C.MunI is a bacterial control protein associated with the MunI restriction-modification system. The site considered here is a largely hydrophobic patch formed by its helices and the loops beside them, and the binder is a 90-residue minibinder. All structures and effects on binding below are computed, so they are plausible estimates rather than measurements.

The target sequence is: MNDIKIRFGNKLKKLRKEKTDLSQESFAAQIDLDRTYYSSIENGKRNVSLVNLEKISAGLGITLSELFSDIEKE

The starting binder is: SKKLKRFVRYLRLILLLEFENAEELAEEFYNKAMEIAEKNGDGDEEAIAEIKKIFREYWVKAAEADGIEAENPEEIADEAVAFAKRAVNQ

This is the structural model for those sequences.
Amino acid sequence: MNDIKIRFGNKLKKLRKEKTDLSQESFAAQIDLDRTYYSSIENGKRNVSLVNLEKISAGLGITLSELFSDIEKE
Amino acid sequence: SKKLKRFVRYLRLILLLEFENAEELAEEFYNKAMEIAEKNGDGDEEAIAEIKKIFREYWVKAAEADGIEAENPEEIADEAVAFAKRAVNQ
């Protein structure tokens, strides 16, 4: 079973490209997150706070259910 | 119930994503909370409150495992429950 942080990071990268067409740096700046911190999240190398999950969901223009859907089933 | 089970799964994800060393603790939380979710119906506020209490306890344990002090665990549990409720209803 894949590590949950890696699975979340991979989903996040896919959603960012699908919903925004922004680079990691540009997306992080748009939602007021440090770019290195954000990059580490997408690469599965860093934990994600509840506050930052809210920022990410809003920045992608998706619901929290969409953000977690594939991941929560496993 | 199905909604309560999803509620528990979202809380488990919150623990797993927040902390680096919480894998075993999140599984323990999940097992205890899922027992309650299986026995009770959707929107059962007493069941939700019991699950919240368990979540708060595991939040503190997971913070300790990462070497940090959980500052406002009651407030965080309230926020996490509200988050998970919104996610279930979306």
């Amino acid at each position: 079973m894949n590590d949950i942080k890696i699975r979340f990071g991979n989903k996040l990268k896919k959603l960012r490209k699908e919903k925004t067409d922004l680079s990691q740096e540009s997306f992080a700046a748009q939602i007021d997150l440090d770019r290195t911190y954000y990059s580490s999240i997408e690469n599965g190398k860093r934990n994600v706070s509840l506050v930052n999950l809210e920022k990410i969901s809003a920045g992608l223009g998706i619901t929290l259910s969409e953000l977690f859907s594939d991941i929560e089933k496993e | 119930s199905k909604k309560l089970k999803r509620f528990v799964r979202y809380l488990r994800l919150i623990l797993l994503l927040e902390f680096e060393n919480a894998e075993e603790l999140a599984e323990e939380f999940y097992n205890k909370a899922m027992e309650i979710a299986e026995k009770n119906g959707d929107g059962d506020e007493e069941a939700i409150a019991e699950i919240k209490k368990i979540f708060r306890e595991y939040w503190v344990k997971a913070a300790e495992a990462d070497g940090i002090e959980a500052e406002n665990p009651e407030e965080i549990a309230d926020e996490a429950v509200a988050f998970a409720k919104r996610a279930v209803n979306q």

The binder meets the site mainly through its first and fourth helices. Each variant is made from the running best and compared with it, beginning with this starting design.

What happens with L16I and F19S together? Binder L16, in the first helix, packs against target I4, and F19, in the following loop, makes a backbone hydrogen bond to target K5. The variant scores below the running best and is dropped. Both contacts survive, but binder L17 trades target L53 for K5, and binder R6 loses its salt bridge to target E72. A small shift in fit may be responsible, though neither substitution can be singled out.

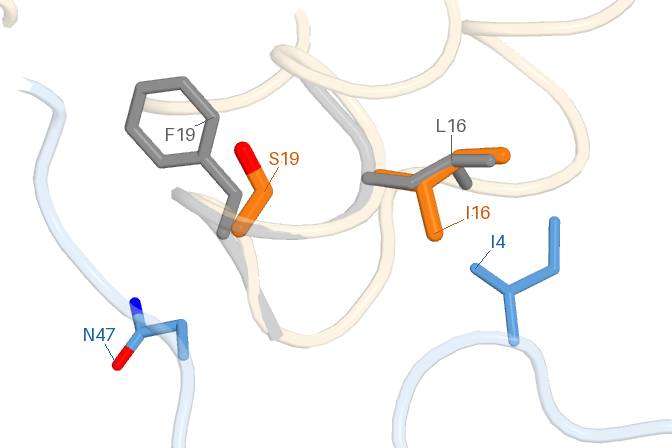
L16I and F19S are shown near target I4 and N47, with old side chains in gray, new ones in orange and target residues in blue. In every panel, a dashed line is a polar contact in that particular model; the text counts only contacts that most of the models share.

How do R12N and A80L fare? Binder R12, in the first helix, only grazes target M1 and E74, while A80, in the fourth, lies just within reach of target L50. The pair is computed to be strongly unfavorable. No reliable binding arrangement emerges, so contacts cannot explain the result, although leucine might crowd a space that suits alanine.

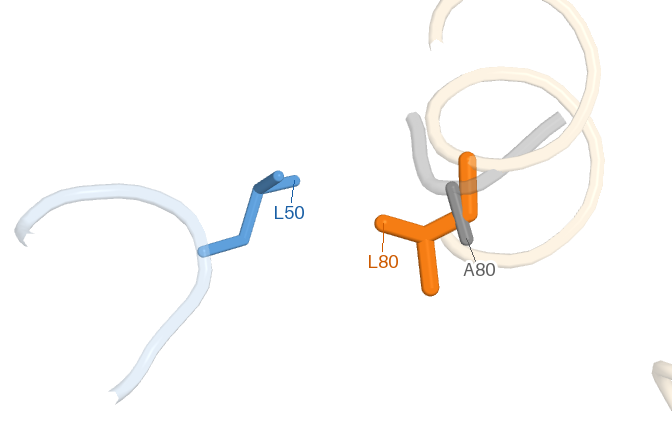
A80L is shown beside target L50.

What about I14K with E79A? Binder I14, in the first helix, rests against target L50, which E79 in the fourth helix hardly reaches. This variant scores far below the running best, and its placement on the target is uncertain. Putting a charged lysine against a hydrophobic leucine is a plausible cause, but E79A may contribute.

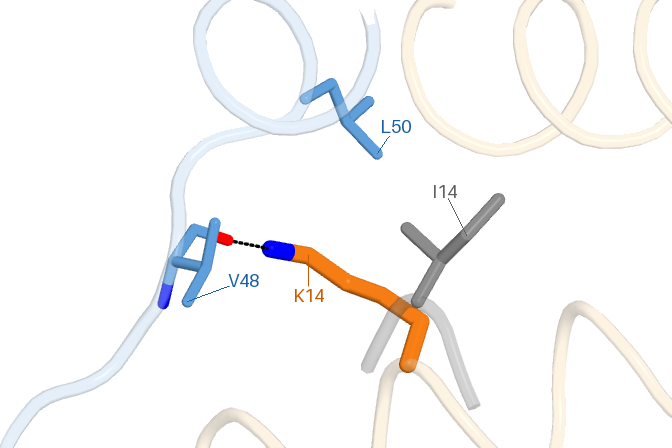
I14K is shown with target V48 and L50.

What does R12T do on its own? The binder's arginine has only its glancing contact with target M1 and E74. The substitution is computed to be unfavorable. Threonine finds no stable partner, and binder L13 loses contact with target I71. Since threonine is less suited to helices than arginine, the cost may lie in the binder's own structure.

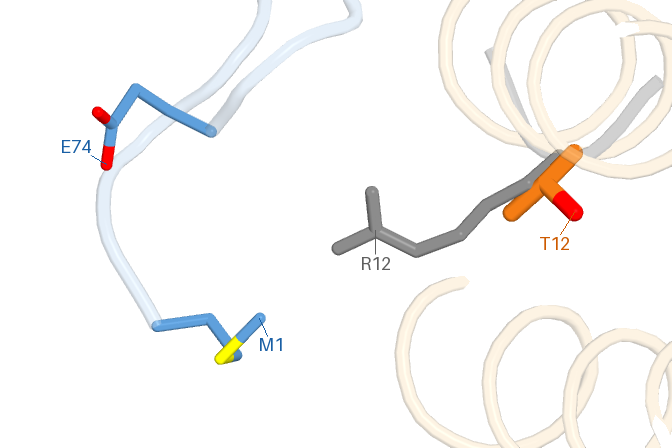
R12T is shown with target M1 and E74.

How does L17I compare? Binder L17, near the end of the first helix, packs against target F8, L53 and F68 and shares a backbone hydrogen bond with target V48. The variant scores below the running best. Isoleucine keeps that bond and touches V48 and F68, but loses F8 and L53. Its side chain branches closer to the backbone and probably fills this hydrophobic pocket less well.

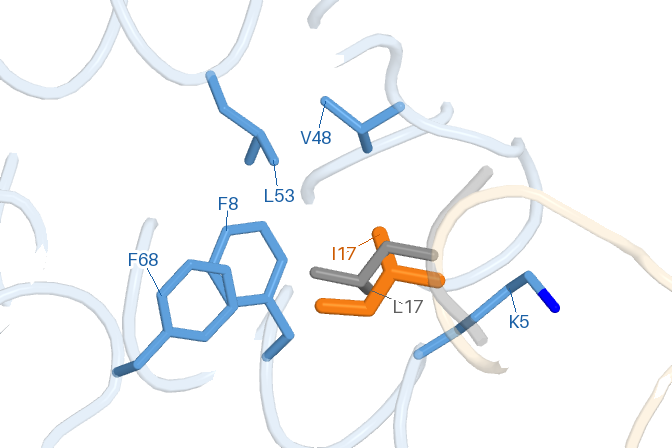
L17I is shown among target K5, F8, V48, L53 and F68.

What follows from E18D? Binder E18, at the end of the first helix, lies against target S49, hydrogen bonds to the backbone of target L50, and uses its own backbone to bond with target N47. The shorter acid is computed to be unfavorable. Aspartate replaces those contacts with a hydrogen bond to the S49 backbone, while binder R6 and L13 lose target E72 and I71, respectively. Its reduced reach may pull the helix out of position.

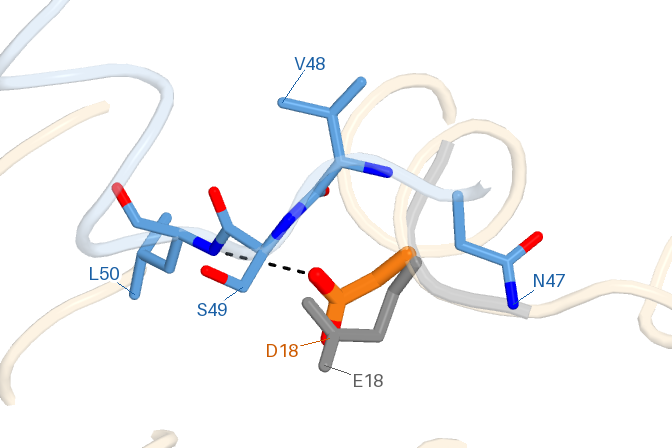
E18D is shown along target N47, V48, S49 and L50.

What is the effect of L13Q with L17E? Binder L13, in the first helix, packs against target I4, F68, I71 and E72, next to L17 in its pocket. The variant falls far below the running best, with no dependable model of the complex. Placing polar and charged groups on such an oily surface probably costs both packing and favorable contact with water, though the separate effects are unknown.

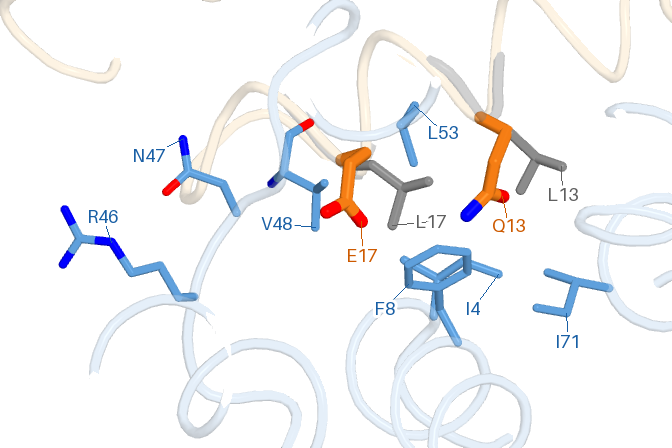
L17E and L13Q are overlaid on the earlier design's pose, near target I4, F8, V48, L53 and I71.

And if the substitutions are Y10F and L13I? Binder Y10, also in the first helix, packs against target F68 and E72, which L13 touches along with target I4 and I71. The result is about level with the running best, which stays in place. Both new residues keep the same partners, and binder L17 adds target K5. Preserving an aromatic ring and a hydrophobic side chain seems sufficient here.

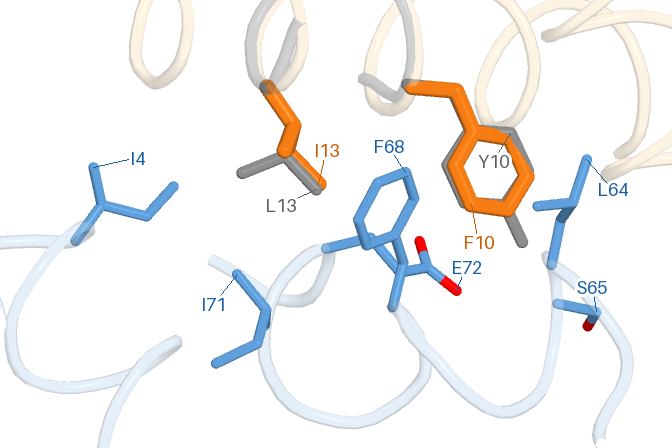
L13I and Y10F are shown with target I4, L64, S65, F68, I71 and E72.

What does F83A do? Binder F83 extends from the fourth helix onto target L50, L53, E54, L64 and F68. The substitution is computed to be favorable, and this variant becomes the running best. Alanine retains only L50 and binder R6 loses its salt bridge, but binder I14 now reaches target F68. The ring may have been too bulky for the first helix to settle closely, a reminder that touching more residues need not mean fitting better.

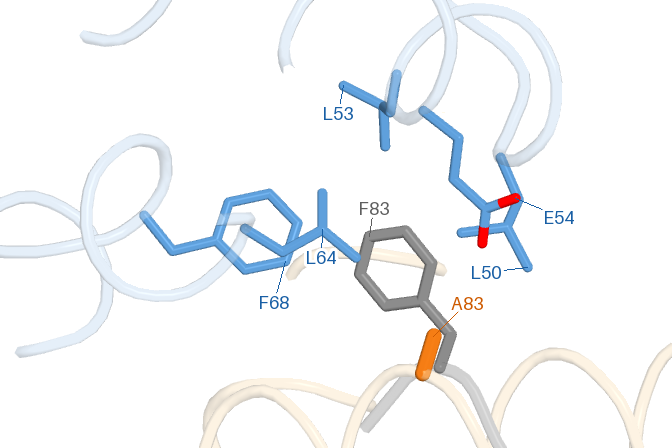
F83A is shown with target L50, L53, E54, L64 and F68.

How does L17V fare in this design? Binder L17 now packs against target F8, V48 and L53, with its backbone still bonded to V48. The variant scores far below the running best. Valine keeps V48 and L53 but loses F8, and binder I14 comes away from target F68. As with isoleucine, the likely problem is too little reach into the pocket.

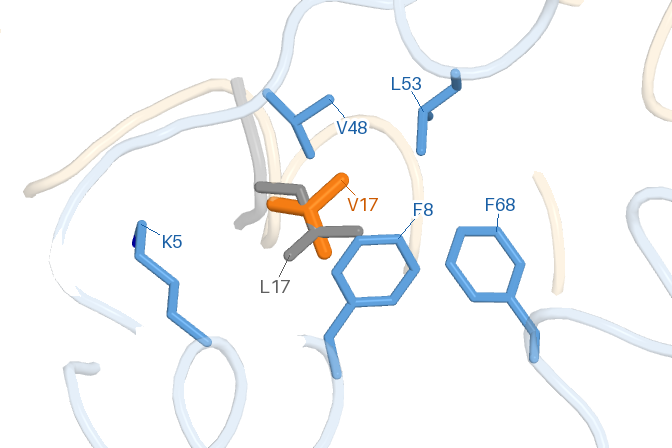
L17V is shown among target K5, F8, V48, L53 and F68.

What comes of pairing L13I with E18Q? Binder L13 covers target I4, F68, I71 and E72, while E18 runs along target N47, S49 and L50. The pair scores above the running best, and both substitutions are carried forward. Isoleucine gives up I4, glutamine loses the bond to the L50 backbone, and binder R9 gains packing against target E72. These contacts do not clearly explain the gain. Removing a charge while keeping side-chain length may help at position 18, but E18Q is not tested alone.

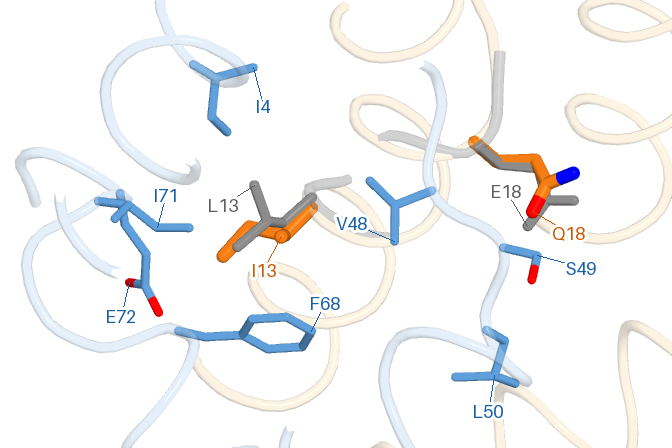
L13I and E18Q are shown with target I4, V48, S49, L50, F68, I71 and E72.

What about E20S with E79Q? Binder E20, in the loop after the first helix, forms a salt bridge with target K5, and E79 skims target L50. Together the substitutions are computed to be favorable, giving a new running best. Serine hydrogen bonds to target N47 instead, while glutamine remains at the fringe of L50. Either the new bond or the removal of negative charge could account for the improvement.

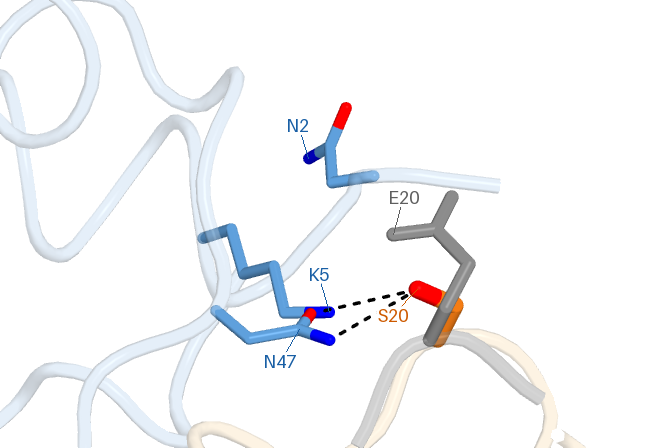
E20S is shown near target N2, K5 and N47.

How do Q18K and A87H compare? Binder Q18 makes a backbone hydrogen bond to target N47, and A87, in the fourth helix, sits against target L64 and S65. The variant lands far below the running best. Lysine keeps the backbone bond, while histidine gains a hydrogen bond to S65 but loses L64. A positive charge at position 18 or extra bulk at 87 may outweigh that new bond.

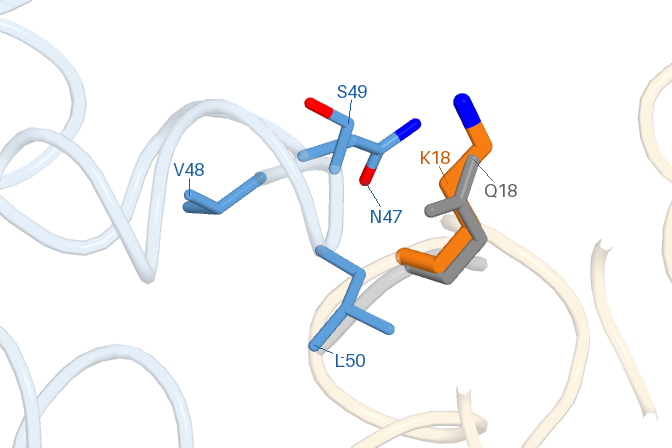
Q18K is shown along target N47, V48, S49 and L50.

What happens with I14L alone? Binder I14 now spans target L50 and F68. The substitution is computed to be strongly unfavorable. Leucine keeps F68, which binder L17 also picks up, but loses L50. Since the two side chains have the same size and similar hydrophobicity, isoleucine's shape appears to be what allows it to meet both partners.

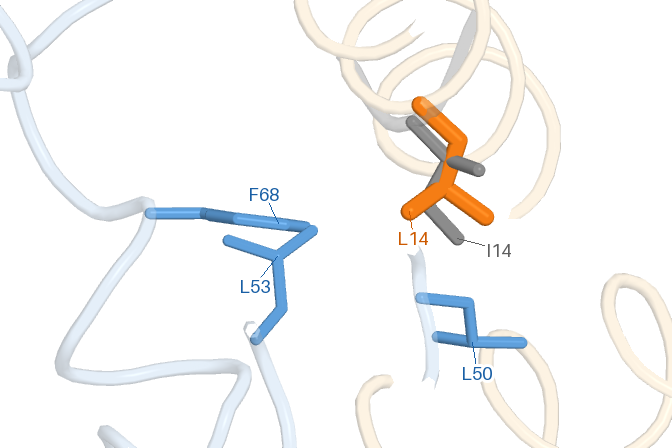
I14L is shown with target L50, L53 and F68.

And Y10F by itself? In the running best, binder Y10 hydrogen bonds to target S65 and packs against S65 and F68. The change is computed to be roughly neutral, and tyrosine is retained. Phenylalanine loses S65 but packs against target L64 and F68, while binder L17 also gains F68. The hydroxyl seems dispensable, perhaps because hydrophobic packing compensates for its bond.

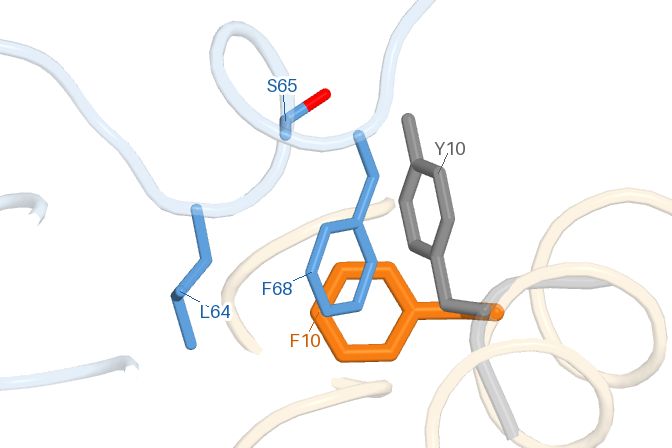
Y10F is shown with target L64, S65 and F68.

What do A83I and Q90A do together? Binder A83 touches target L50, and Q90, at the chain's end, rests on target T63. This variant scores far below the running best. The T63 contact persists and isoleucine adds target E54 and L64, but binder I14, L17 and A87 lose target F68, L53 and S65, respectively. Bulk at position 83 may wedge the surfaces apart, consistent with the F83A result, although Q90A could share the blame.

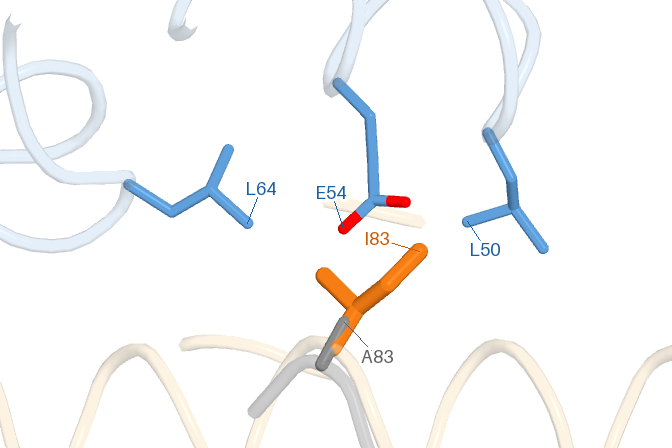
A83I is shown with target L50, E54 and L64.

What is the result of I14V with S20A? Binder I14 packs against target L50 and F68, and S20 hydrogen bonds to target N47. The combination is computed to be strongly unfavorable. Valine keeps only F68, and alanine, lacking a hydroxyl, merely brushes target N2, K5 and N47. Either loss could matter, and the missing L50 contact echoes I14L.

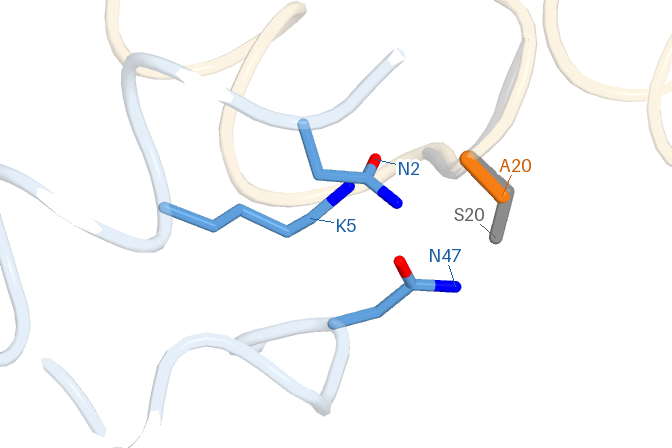
S20A is shown near target N2, K5 and N47.

How does R12Q fare alongside L17I? Binder R12 has no consistent target partner, while L17 packs against target K5, F8 and L53 and bonds to the V48 backbone. The variant scores far below the running best. Glutamine likewise finds no partner, and isoleucine keeps the backbone bond and L53 but loses K5 and F8. Binder R6 regains its salt bridge to target E72, apparently to little benefit. Poorer pocket filling fits the earlier results at position 17, though R12Q may add to the cost.

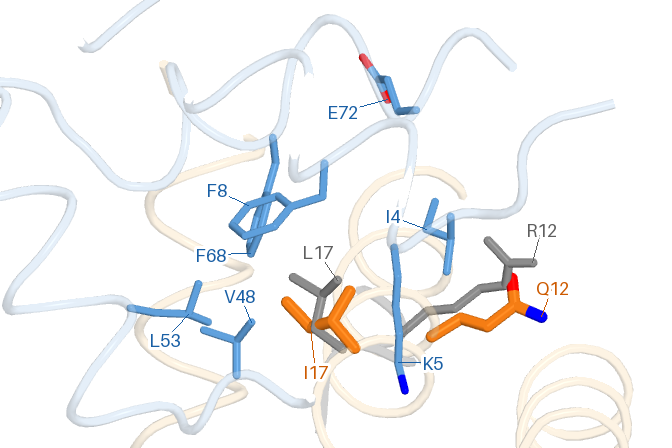
L17I and R12Q are shown with target I4, K5, F8, V48, L53, F68 and E72.

Which design is best overall? It carries L13I, E18Q, E20S, E79Q and F83A, and scores far above the starting design, with a confidently predicted interface.

Its sequence is: SKKLKRFVRYLRIILLLQFSNAEELAEEFYNKAMEIAEKNGDGDEEAIAEIKKIFREYWVKAAEADGIEAENPEEIADQAVAAAKRAVNQ

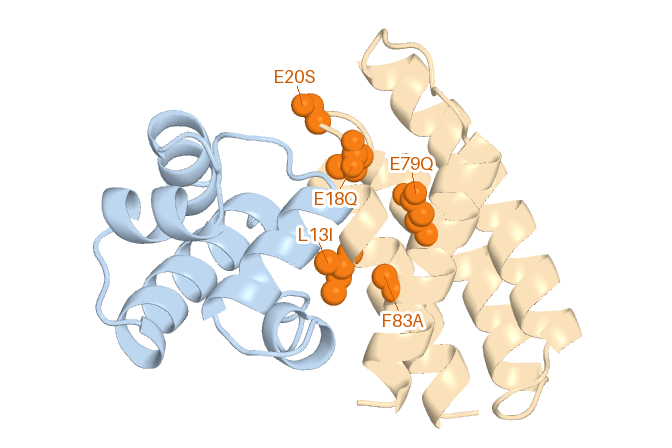
The whole final complex is shown with the target in pale blue, the binder in pale orange and the side chains that differ from the start as orange spheres.

What does this target want from a binder? The predictions favor a hydrophobic first helix fitted to the target's F8, L50, L53, F68 and I71. Shape matters most at binder position 17, where leucine reaches target F8, and at 14, where isoleucine spans target L50 and F68. Position 13 accommodates leucine or isoleucine, and position 10 tyrosine or phenylalanine.

Around that core, the predictions favor alanine at binder position 83, with small residues also retained at 80 and 87. Neutral polar side chains at 18, 20 and 79 appear suitable, although that evidence comes from paired substitutions. The best design also keeps arginine at 12, backbone hydrogen bonds to target K5, N47 and V48, and a salt bridge from binder R86 to target E54. The changes to avoid, on these predictions, are charges in the hydrophobic core, isoleucine or valine at 17, aspartate at 18, and bulk on the fourth helix that could keep the first from settling against the target.